# Mutations in an antibody Fv modelled against a DUF559 domain

Target, a DUF559 domain-containing protein from Robiginitomaculaceae: MDRQTKIKLAGKLRRTQSNAEAIFWREVRGRLLAGFKFRRQVPIDKYIADFVCESIKLIVELDGHQHADAEKADMARTDVLKSKGYHVIRFWNHEVYDNLDGVIAEVLRVLEVASNREI

Starting Fv: VH: QVQLVQSGAEVKETGESLNISCKVSGNTFTYYWMSWVRQMPGNGLEWMGRIVPHVGYTNYRPSFQGHVTISADKSTSTAYLQWRSLKASDTAMYYCARPDLASPDPDDDGRYTIIWGQGTMVTVSS VL: EIVMTQSPLTLPVTPGAPASISCRSSQSLEDEDGINFLDWYLQKPGQSPQLLIYLASNRASGVPDRFSGSGSGTDFTLKISRVEAEDVGVYYCMQTLEGLDFGQGTRLEIK

A model of the two together, with the target as the first chain:
Amino acid sequence: MDRQTKIKLAGKLRRTQSNAEAIFWREVRGRLLAGFKFRRQVPIDKYIADFVCESIKLIVELDGHQHADAEKADMARTDVLKSKGYHVIRFWNHEVYDNLDGVIAEVLRVLEVASNREI
Amino acid sequence: QVQLVQSGAEVKETGESLNISCKVSGNTFTYYWMSWVRQMPGNGLEWMGRIVPHVGYTNYRPSFQGHVTISADKSTSTAYLQWRSLKASDTAMYYCARPDLASPDPDDDGRYTIIWGQGTMVTVSS
Amino acid sequence: EIVMTQSPLTLPVTPGAPASISCRSSQSLEDEDGINFLDWYLQKPGQSPQLLIYLASNRASGVPDRFSGSGSGTDFTLKISRVEAEDVGVYYCMQTLEGLDFGQGTRLEIK
Repeated sequence: MDRQTKIKLAGKLRRTQSNAEAIFWREVRGRLLAGFKFRRQVPIDKYIADFVCESIKLIVELDGHQHADAEKADMARTDVLKSKGYHVIRFWNHEVYDNLDGVIAEVLRVLEVASNREI
Repeated sequence: QVQLVQSGAEVKETGESLNISCKVSGNTFTYYWMSWVRQMPGNGLEWMGRIVPHVGYTNYRPSFQGHVTISADKSTSTAYLQWRSLKASDTAMYYCARPDLASPDPDDDGRYTIIWGQGTMVTVSS
Repeated sequence: EIVMTQSPLTLPVTPGAPASISCRSSQSLEDEDGINFLDWYLQKPGQSPQLLIYLASNRASGVPDRFSGSGSGTDFTLKISRVEAEDVGVYYCMQTLEGLDFGQGTRLEIK
């Protein structure tokens, strides 16, 4: 898949995000969450990551309802992304609906830890 | 329309404690930061620090770390700036500030402007 | 902390004349998308700062078109094509990339 096609696909996916993804994006876009730059629907290897803060190599994934086959795919996906140098954290979509405070607090904790490693 | 409404002017003596407030009015529920900015008489603007109000995450400019406390009450959409023991050098105008989105479009990269409270004058006499 | 340096610090201007204010930052304010996180404010006496220009070049709502911003990276300029009496005050550049940092201010005066 060429670069222009990847860019167009990523743009289209950003417009069709789930409600949980839209809620999360609203809070992290534009450096609004403590100045960290997030992108959404980012192509990495053969996967499209939900949210990426590239400066610290953080991926945030929001997952819907899960069963056993989805767990295997999630582990393989995570292993590949980790091999590319990313730290991956996952939240259920219902956590975004029911406990956005907890989701944002954990994201900020991880961002703070990663930022301080260069000292 | 989002507005930042600050508590009224304060006249205090050195050694007293103080808590000033900044309330967000309007129908906006966000995790965006809120900042405090100091302006000493005849001087420019100085960023003191910020808070992500819903979760209490704070960043301070190092020169203000330990001198003031920034906190928030998410149930009232109010941020606070607190001193345990005021100094005469704390005499200044204090502003709160936070982002306000320039566009509601979710495909916008989060372009925003900064909105400011009206200011709280704090006068500390010895 | 990003050090913001304005020049001049005092700017006397004849009414109707143009004015130009420079702002330099100790590090680039341009992000990977080419967006420059630099705002310009005017603080009139006894008032809170009011926004003139956001993200280097975008005029805020209600700001006259005689105000314009330009620049990128570490160098930014605010221009007033024709200074009016109501423009008197202190102009600040402010970076919004990491926290907030302000220039020293430029006091514009009518001479």

The site comprised a loop region (Arg29 to Ala34, and Lys37), strand residues Arg39 and Arg40, and helical residues at Trp25 to Glu27 and between Leu100 and Glu112. It offered both basic side chains and hydrophobic surface. Initially, VH CDR-H1 and CDR-H2 lay against the helical surface, while CDR-H3 and VL CDR-L1 met the basic region.

Binder residues carry a VH or VL prefix, and unprefixed residues belong to the target. Numbering is sequential along each chain. All structures and binding outcomes were computed from modelled complexes, not measured. The starting Fv was the first working design.

## VH F29Y, Y31S and Y57I

If tested, VH F29Y, Y31S and Y57I together would be expected to fall behind the working design. In CDR-H1, VH Tyr31 had packed against Glu27, Leu100, Asp101 and Ile104 and hydrogen-bonded to Glu27 and Asp101. Serine retained only a bond to Glu27. VH Tyr29 reached Leu100, and VH Ile57 exchanged Leu108 for Ile119. Losing the broad ring surface at VH 31 was a plausible cause, although it was not isolated.

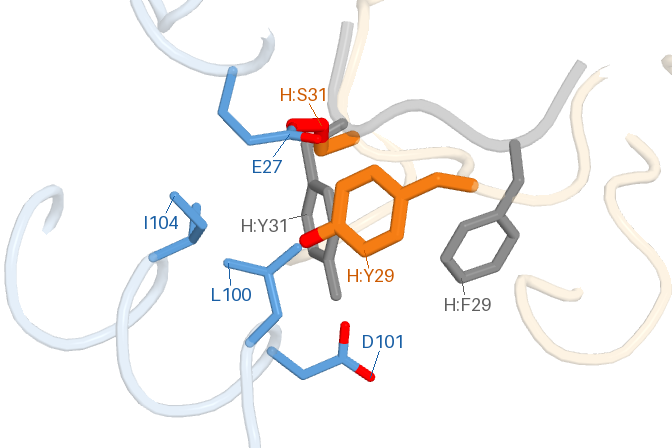
VH Y31S and F29Y near Glu27, Leu100, Asp101 and Ile104, with old side chains gray, new ones orange and target residues blue. Throughout, dashed lines are the polar contacts of just the one model drawn; the text follows the consensus of the predictions, so the two can differ.

## VH T30I

VH T30I was judged a loser for predicted binding. The CDR-H1 threonine had only grazed Glu27, and the mutant could not be placed reliably on the target, so contacts offered no explanation.

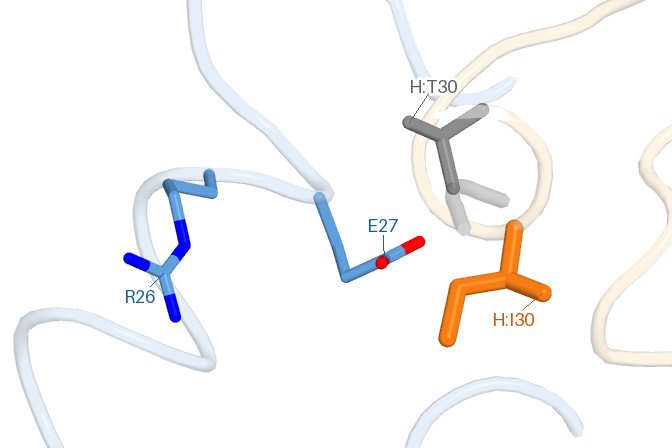
VH T30I near Arg26 and Glu27.

## VH H54L

Taken alone, the VH H54L variant was predicted to bind more tightly than the working design. The CDR-H2 histidine had scarcely reached Asp101, whereas leucine packed against Asp101, Ile104 and Ala105. Nearby, VH Val55 gained Leu108, VH Tyr57 gained Ile119 and VH Asn59 gained Glu118, although VH Arg50 left Ala34 and VH Tyr31 lost its backbone bond to Glu27. An aliphatic side chain probably suited this largely nonpolar helix face better than a polar ring. This became the working design.

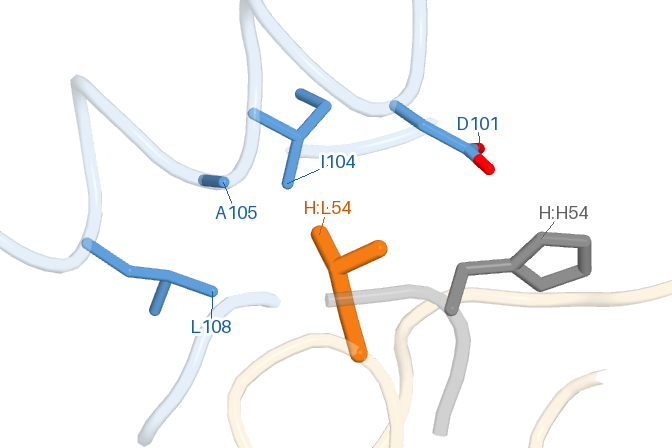
VH H54L beside Asp101, Ile104, Ala105 and Leu108.

## VH R50W and V55Y with VL D31G

For predicted binding, VH R50W and V55Y with VL D31G were strongly detrimental. Previously, VH Arg50 had touched Ile119, VH Val55 had rested on Ala105 and Leu108, and VL Asp31 had formed a salt bridge with Arg31. No dependable pose emerged for the variant. Crowding by the larger rings or removal of the charge could have contributed.

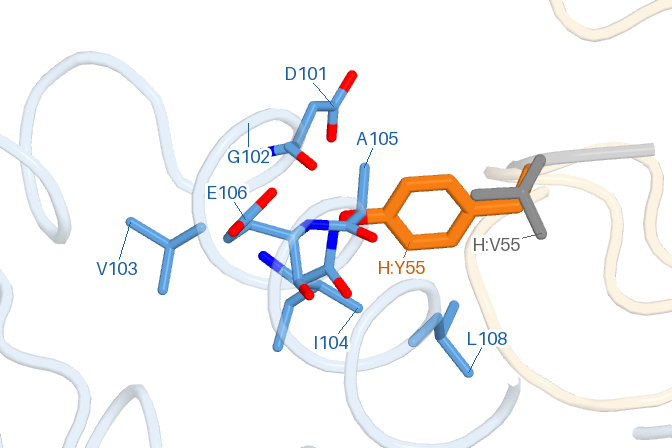
VH V55Y near Ile104, Ala105 and Leu108, with the variant laid onto the earlier design's pose.

## VH Y57W with VL E32H

In silico, affinity declined with VH Y57W and VL E32H. Tryptophan in CDR-H2 packed against Phe36, Leu108 and Glu112, but lacked the tyrosine's hydrogen bond to Glu112 and its contact with Ile119. VL Glu32 had paired with Arg31 and Arg39, whereas histidine made no stable contact. The lost polar interactions may have outweighed both the new packing and a new salt bridge from VH Asp109 to Lys37.

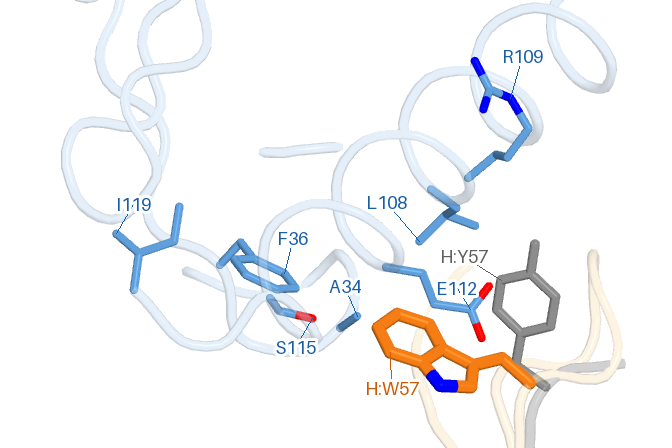
VH Y57W among Phe36, Leu108, Glu112 and Ile119.

## VH L54F, V55L and Y112Q

Under VH L54F, V55L and Y112Q, predicted affinity dropped sharply. VH Phe54 lay on Ala105 and Leu108, giving up Asp101 and Ile104. VH Leu55 kept Leu108 but lost Ala105, and the salt bridge from framework VH Lys74 to Asp101 disappeared. In CDR-H3, VH Gln112 still touched Leu32 and replaced packing on Gly30 with a hydrogen bond to its backbone. The enlarged CDR-H2 side chains may have fitted the helix poorly.

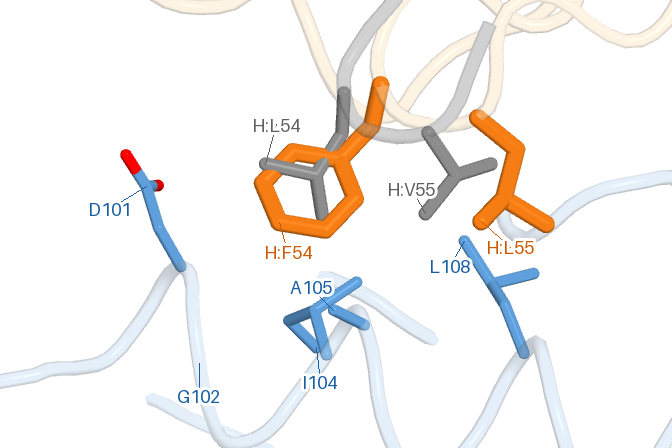
VH L54F and V55L beside Asp101, Ile104, Ala105 and Leu108.

## VH Y32S, D107N and Y112E

If tested, VH Y32S, D107N and Y112E would be expected to come out level with the working design. VH Ser32 retained contact with Leu32 and added a hydrogen bond to its backbone. VH Asn107 bonded to Arg40, which the aspartate had only brushed in the working design. VH Glu112 lost the tyrosine's packing on Gly30 and Leu32. These gains and losses may have cancelled.

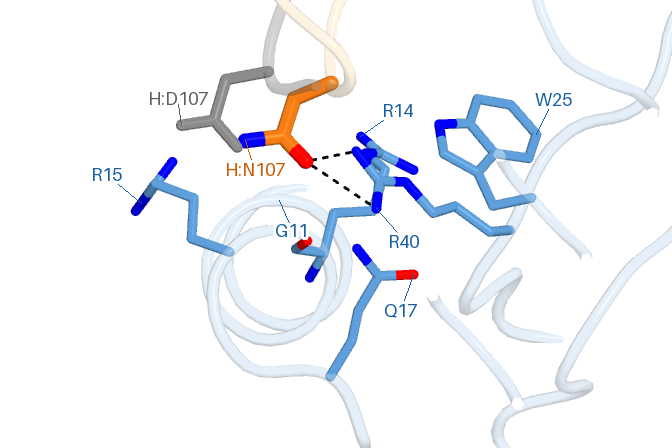
VH D107N near Arg14, Trp25 and Arg40.

## VH L54Y and L101H with VL F37Y

VH L54Y and L101H with VL F37Y were judged a heavy loss for predicted binding. VH Tyr54 retained Asp101 and Ala105 but, like phenylalanine, missed Ile104, and the VH Lys74 salt bridge again disappeared. VH His101 preserved the leucine's contacts with Arg29 and Leu32, while VL Tyr37 added a hydrogen bond to its packing on Arg31. The recurrence suggested that aromatic rings fitted VH 54 less well than leucine, although neither replacement was tried alone.

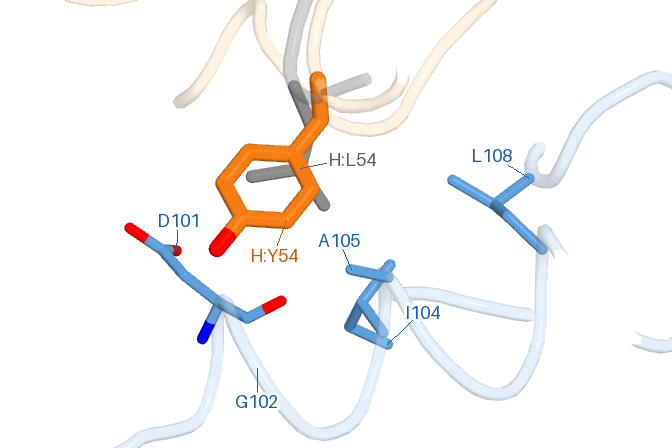
VH L54Y beside Asp101, Ile104 and Ala105.

## VH F29S, T30I and R111D

Taken together, VH F29S, T30I and R111D were predicted to tighten binding. None of the original residues had held a stable target contact. VH Ser29 and VH Ile30 only skimmed Glu27 and Asp101, respectively, and VH Asp111 made no lasting contact. VH Asp109 gained a salt bridge to Arg40, while VH Lys74 lost Asp101 and VH Asp105 lost its backbone bond to Arg29.

Direct contacts explained little, though a more negative CDR-H3 may have complemented the basic site. VH T30I had been unfavorable alone, so its effect appeared to depend on context or to be outweighed here. All three mutations entered the working design.

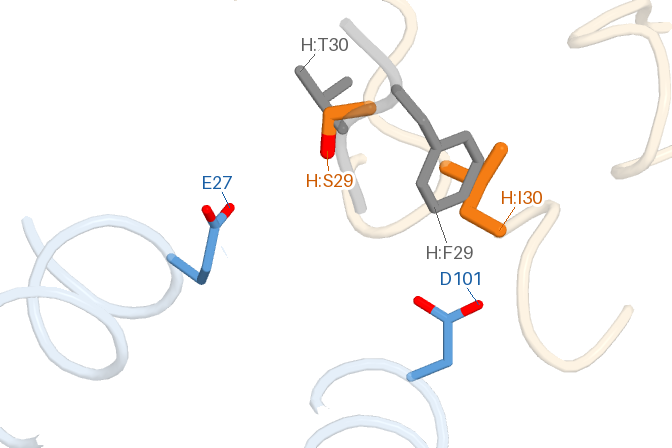
VH F29S and T30I near Glu27 and Asp101.

## VH T28S

For predicted binding, VH T28S was neutral. Neither threonine nor serine at this CDR-H1 position engaged the target steadily, so removing a methyl group probably mattered little. The working design was unchanged.

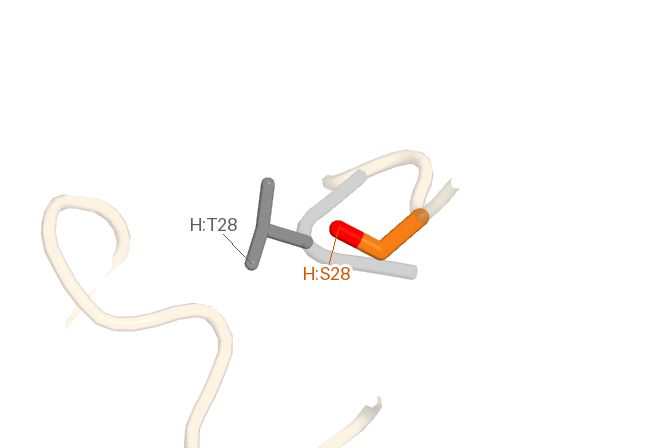
VH T28S, with no target residue close enough to be drawn.

## VH Y32T and P99L with VL F37Q

In silico, affinity fell with VH Y32T and P99L plus VL F37Q. VH Thr32 bonded to the Leu32 backbone but lost the tyrosine's packing there and its hydrogen bond to Glu27. VH Leu99 and VL Gln37 retained contact with Leu32 and Arg31, respectively. CDR-H3 gained backbone bonds to Trp25 and Arg29, but salt bridges vanished between VH Asp109 and Arg40, VL Glu32 and Arg31, and VL Asp33 and Lys37. Weakened charge pairing was a possible cause.

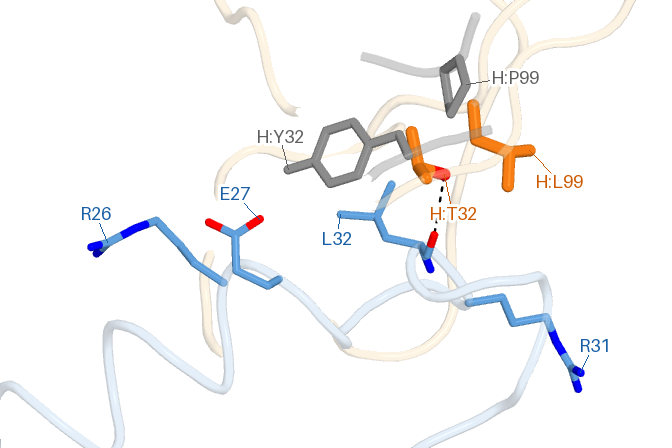
VH Y32T and P99L near Glu27, Arg31 and Leu32.

## VH V52I and Y112Q

Under VH V52I and Y112Q, predicted affinity rose. The extra carbon of VH Ile52 turned a marginal approach to Leu108 into hydrophobic packing. VH Gln112 exchanged packing on Gly30 and Leu32 for a hydrogen bond to the Gly30 backbone. In addition, VH Ser29 bonded to Glu27, VH Trp33 met Ala34, and VH Asp105 recovered its backbone bond to Arg29.

Neither mutation could be credited separately, but the result suggested that the earlier loss involving VH Y112Q arose from the accompanying CDR-H2 changes. Both were carried into the working design.

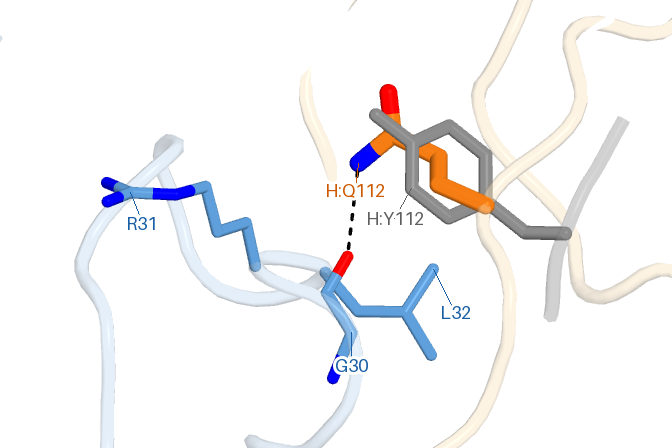
VH Y112Q beside Gly30, Arg31 and Leu32.

## VH D100M and G110S

If tested, VH D100M and G110S would be expected to match the working design. Before and after mutation, these CDR-H3 positions lay at the fringes of Leu32 and Gly30, respectively. VH Asp108 lost its salt bridge to Arg29 without evident cost. The mutations were not retained.

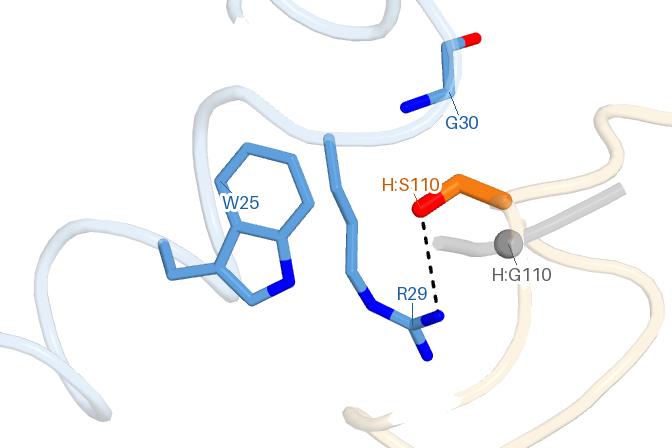
VH G110S near Trp25, Arg29 and Gly30.

## VH Y31R with VL D33W

VH Y31R with VL D33W was judged a major loser for predicted binding. VH Arg31 preserved much of the tyrosine's packing and formed salt bridges with Glu27 and Asp101. VL Trp33 rested on Arg39 and Glu54 but lacked the aspartate's salt bridges to Lys37 and Arg39. VL Glu32 also lost Arg31, VH Asp108 its salt bridge to Arg29, and VH Ser29 its bond to Glu27. The new charge pairs apparently could not offset disruption of the basic region, although arginine beside Leu100 and Ile104 may also have been costly.

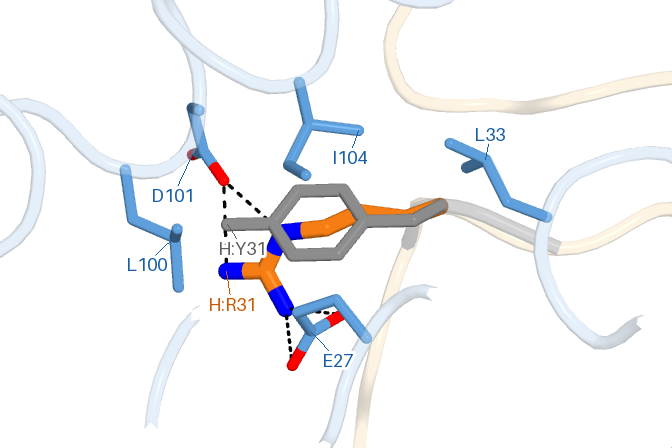
VH Y31R among Glu27, Leu100, Asp101 and Ile104.

## VH D108Q with VL E98D

The variant with VH D108Q and VL E98D was predicted to bind about as tightly as the working design. VH Gln108 kept a backbone bond to Arg29 but lost the salt bridge and the bond to Trp25, while VH Asp109 gained a bond to the Gly30 backbone. VL 98, in CDR-L3, made no stable contact with either side chain. The VH 108 charge seemed dispensable, and neither mutation was kept.

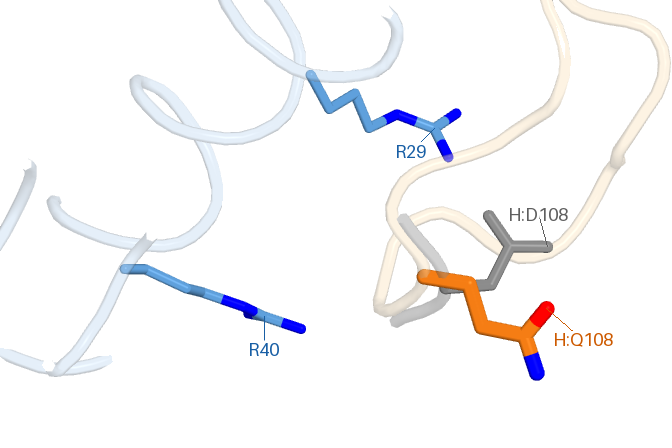
VH D108Q near Arg29 and Arg40.

## VH D105Q, D108I and G110N

For predicted binding, VH D105Q, D108I and G110N were neutral. VH Gln105 and VH Ile108 both retained backbone bonds to Arg29, which need no particular side chain. VH Asp111 took over the Arg29 salt bridge from VH 108, perhaps compensating for it. VH Asn110 made no steady contact, and VH Asp109 lost its backbone bond to Gly30. The working design was retained.

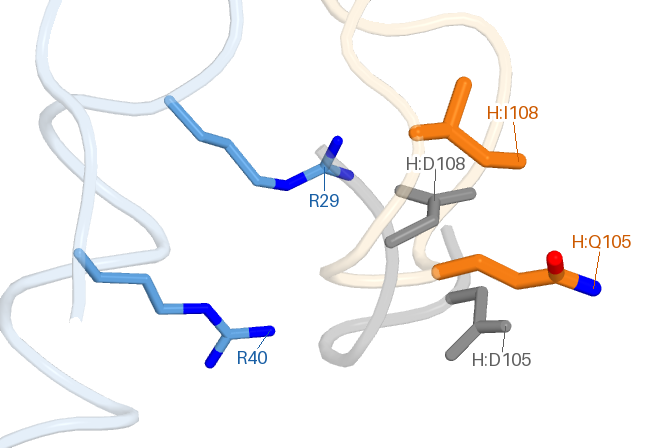
VH D108I and D105Q near Arg29 and Arg40.

## What the predictions favored

The best design carried VH F29S, T30I, V52I, H54L, R111D and Y112Q. Its interface was modelled with confidence, and its predicted binding far exceeded that of the starting Fv.

Final Fv: VH: QVQLVQSGAEVKETGESLNISCKVSGNTSIYYWMSWVRQMPGNGLEWMGRIIPLVGYTNYRPSFQGHVTISADKSTSTAYLQWRSLKASDTAMYYCARPDLASPDPDDDGDQTIIWGQGTMVTVSS VL: EIVMTQSPLTLPVTPGAPASISCRSSQSLEDEDGINFLDWYLQKPGQSPQLLIYLASNRASGVPDRFSGSGSGTDFTLKISRVEAEDVGVYYCMQTLEGLDFGQGTRLEIK

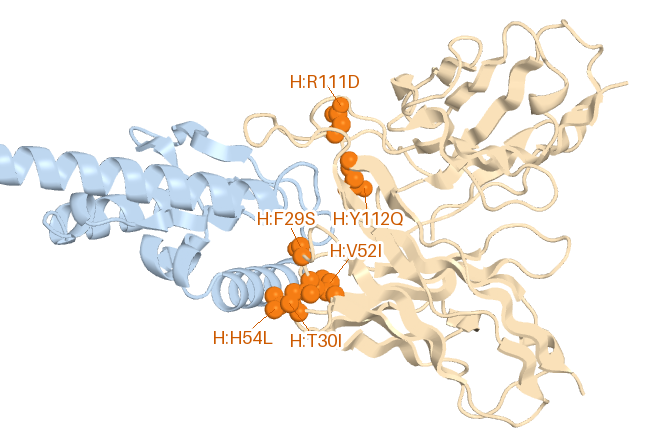
The final complex, with the target pale blue, the binder pale orange and side chains differing from the start as orange spheres.

On the helical face, the predictions favored medium-sized aliphatic side chains: VH Ile52, VH Leu54 and VH Val55 against Ile104, Ala105 and Leu108. Leucine at VH 54 was the only gain isolated by a single mutation. The best design also kept VH Tyr31, spanning Glu27, Leu100, Asp101 and Ile104, and VH Tyr57 on Leu108 and Glu112, each combining packing with hydrogen bonding.

At the basic region, the predictions favored VL Asp31, VL Glu32 and VL Asp33 opposite Arg31, Lys37 and Arg39, with VL Phe37 against Arg31. CDR-H3 covered Leu32 with VH Pro99 and VH Leu101 and bonded to the Gly30 backbone through VH Gln112. Its contacts with Trp25, Arg29 and Arg40 relied largely on its own backbone, and it tolerated the loss of individual acidic side chains.

The predictions disfavored designs that placed aromatic rings at VH 54, enlarged VH 55, replaced VH Tyr31 or VH Tyr57, or removed a CDR-L1 acid, although each such change was examined only alongside other mutations.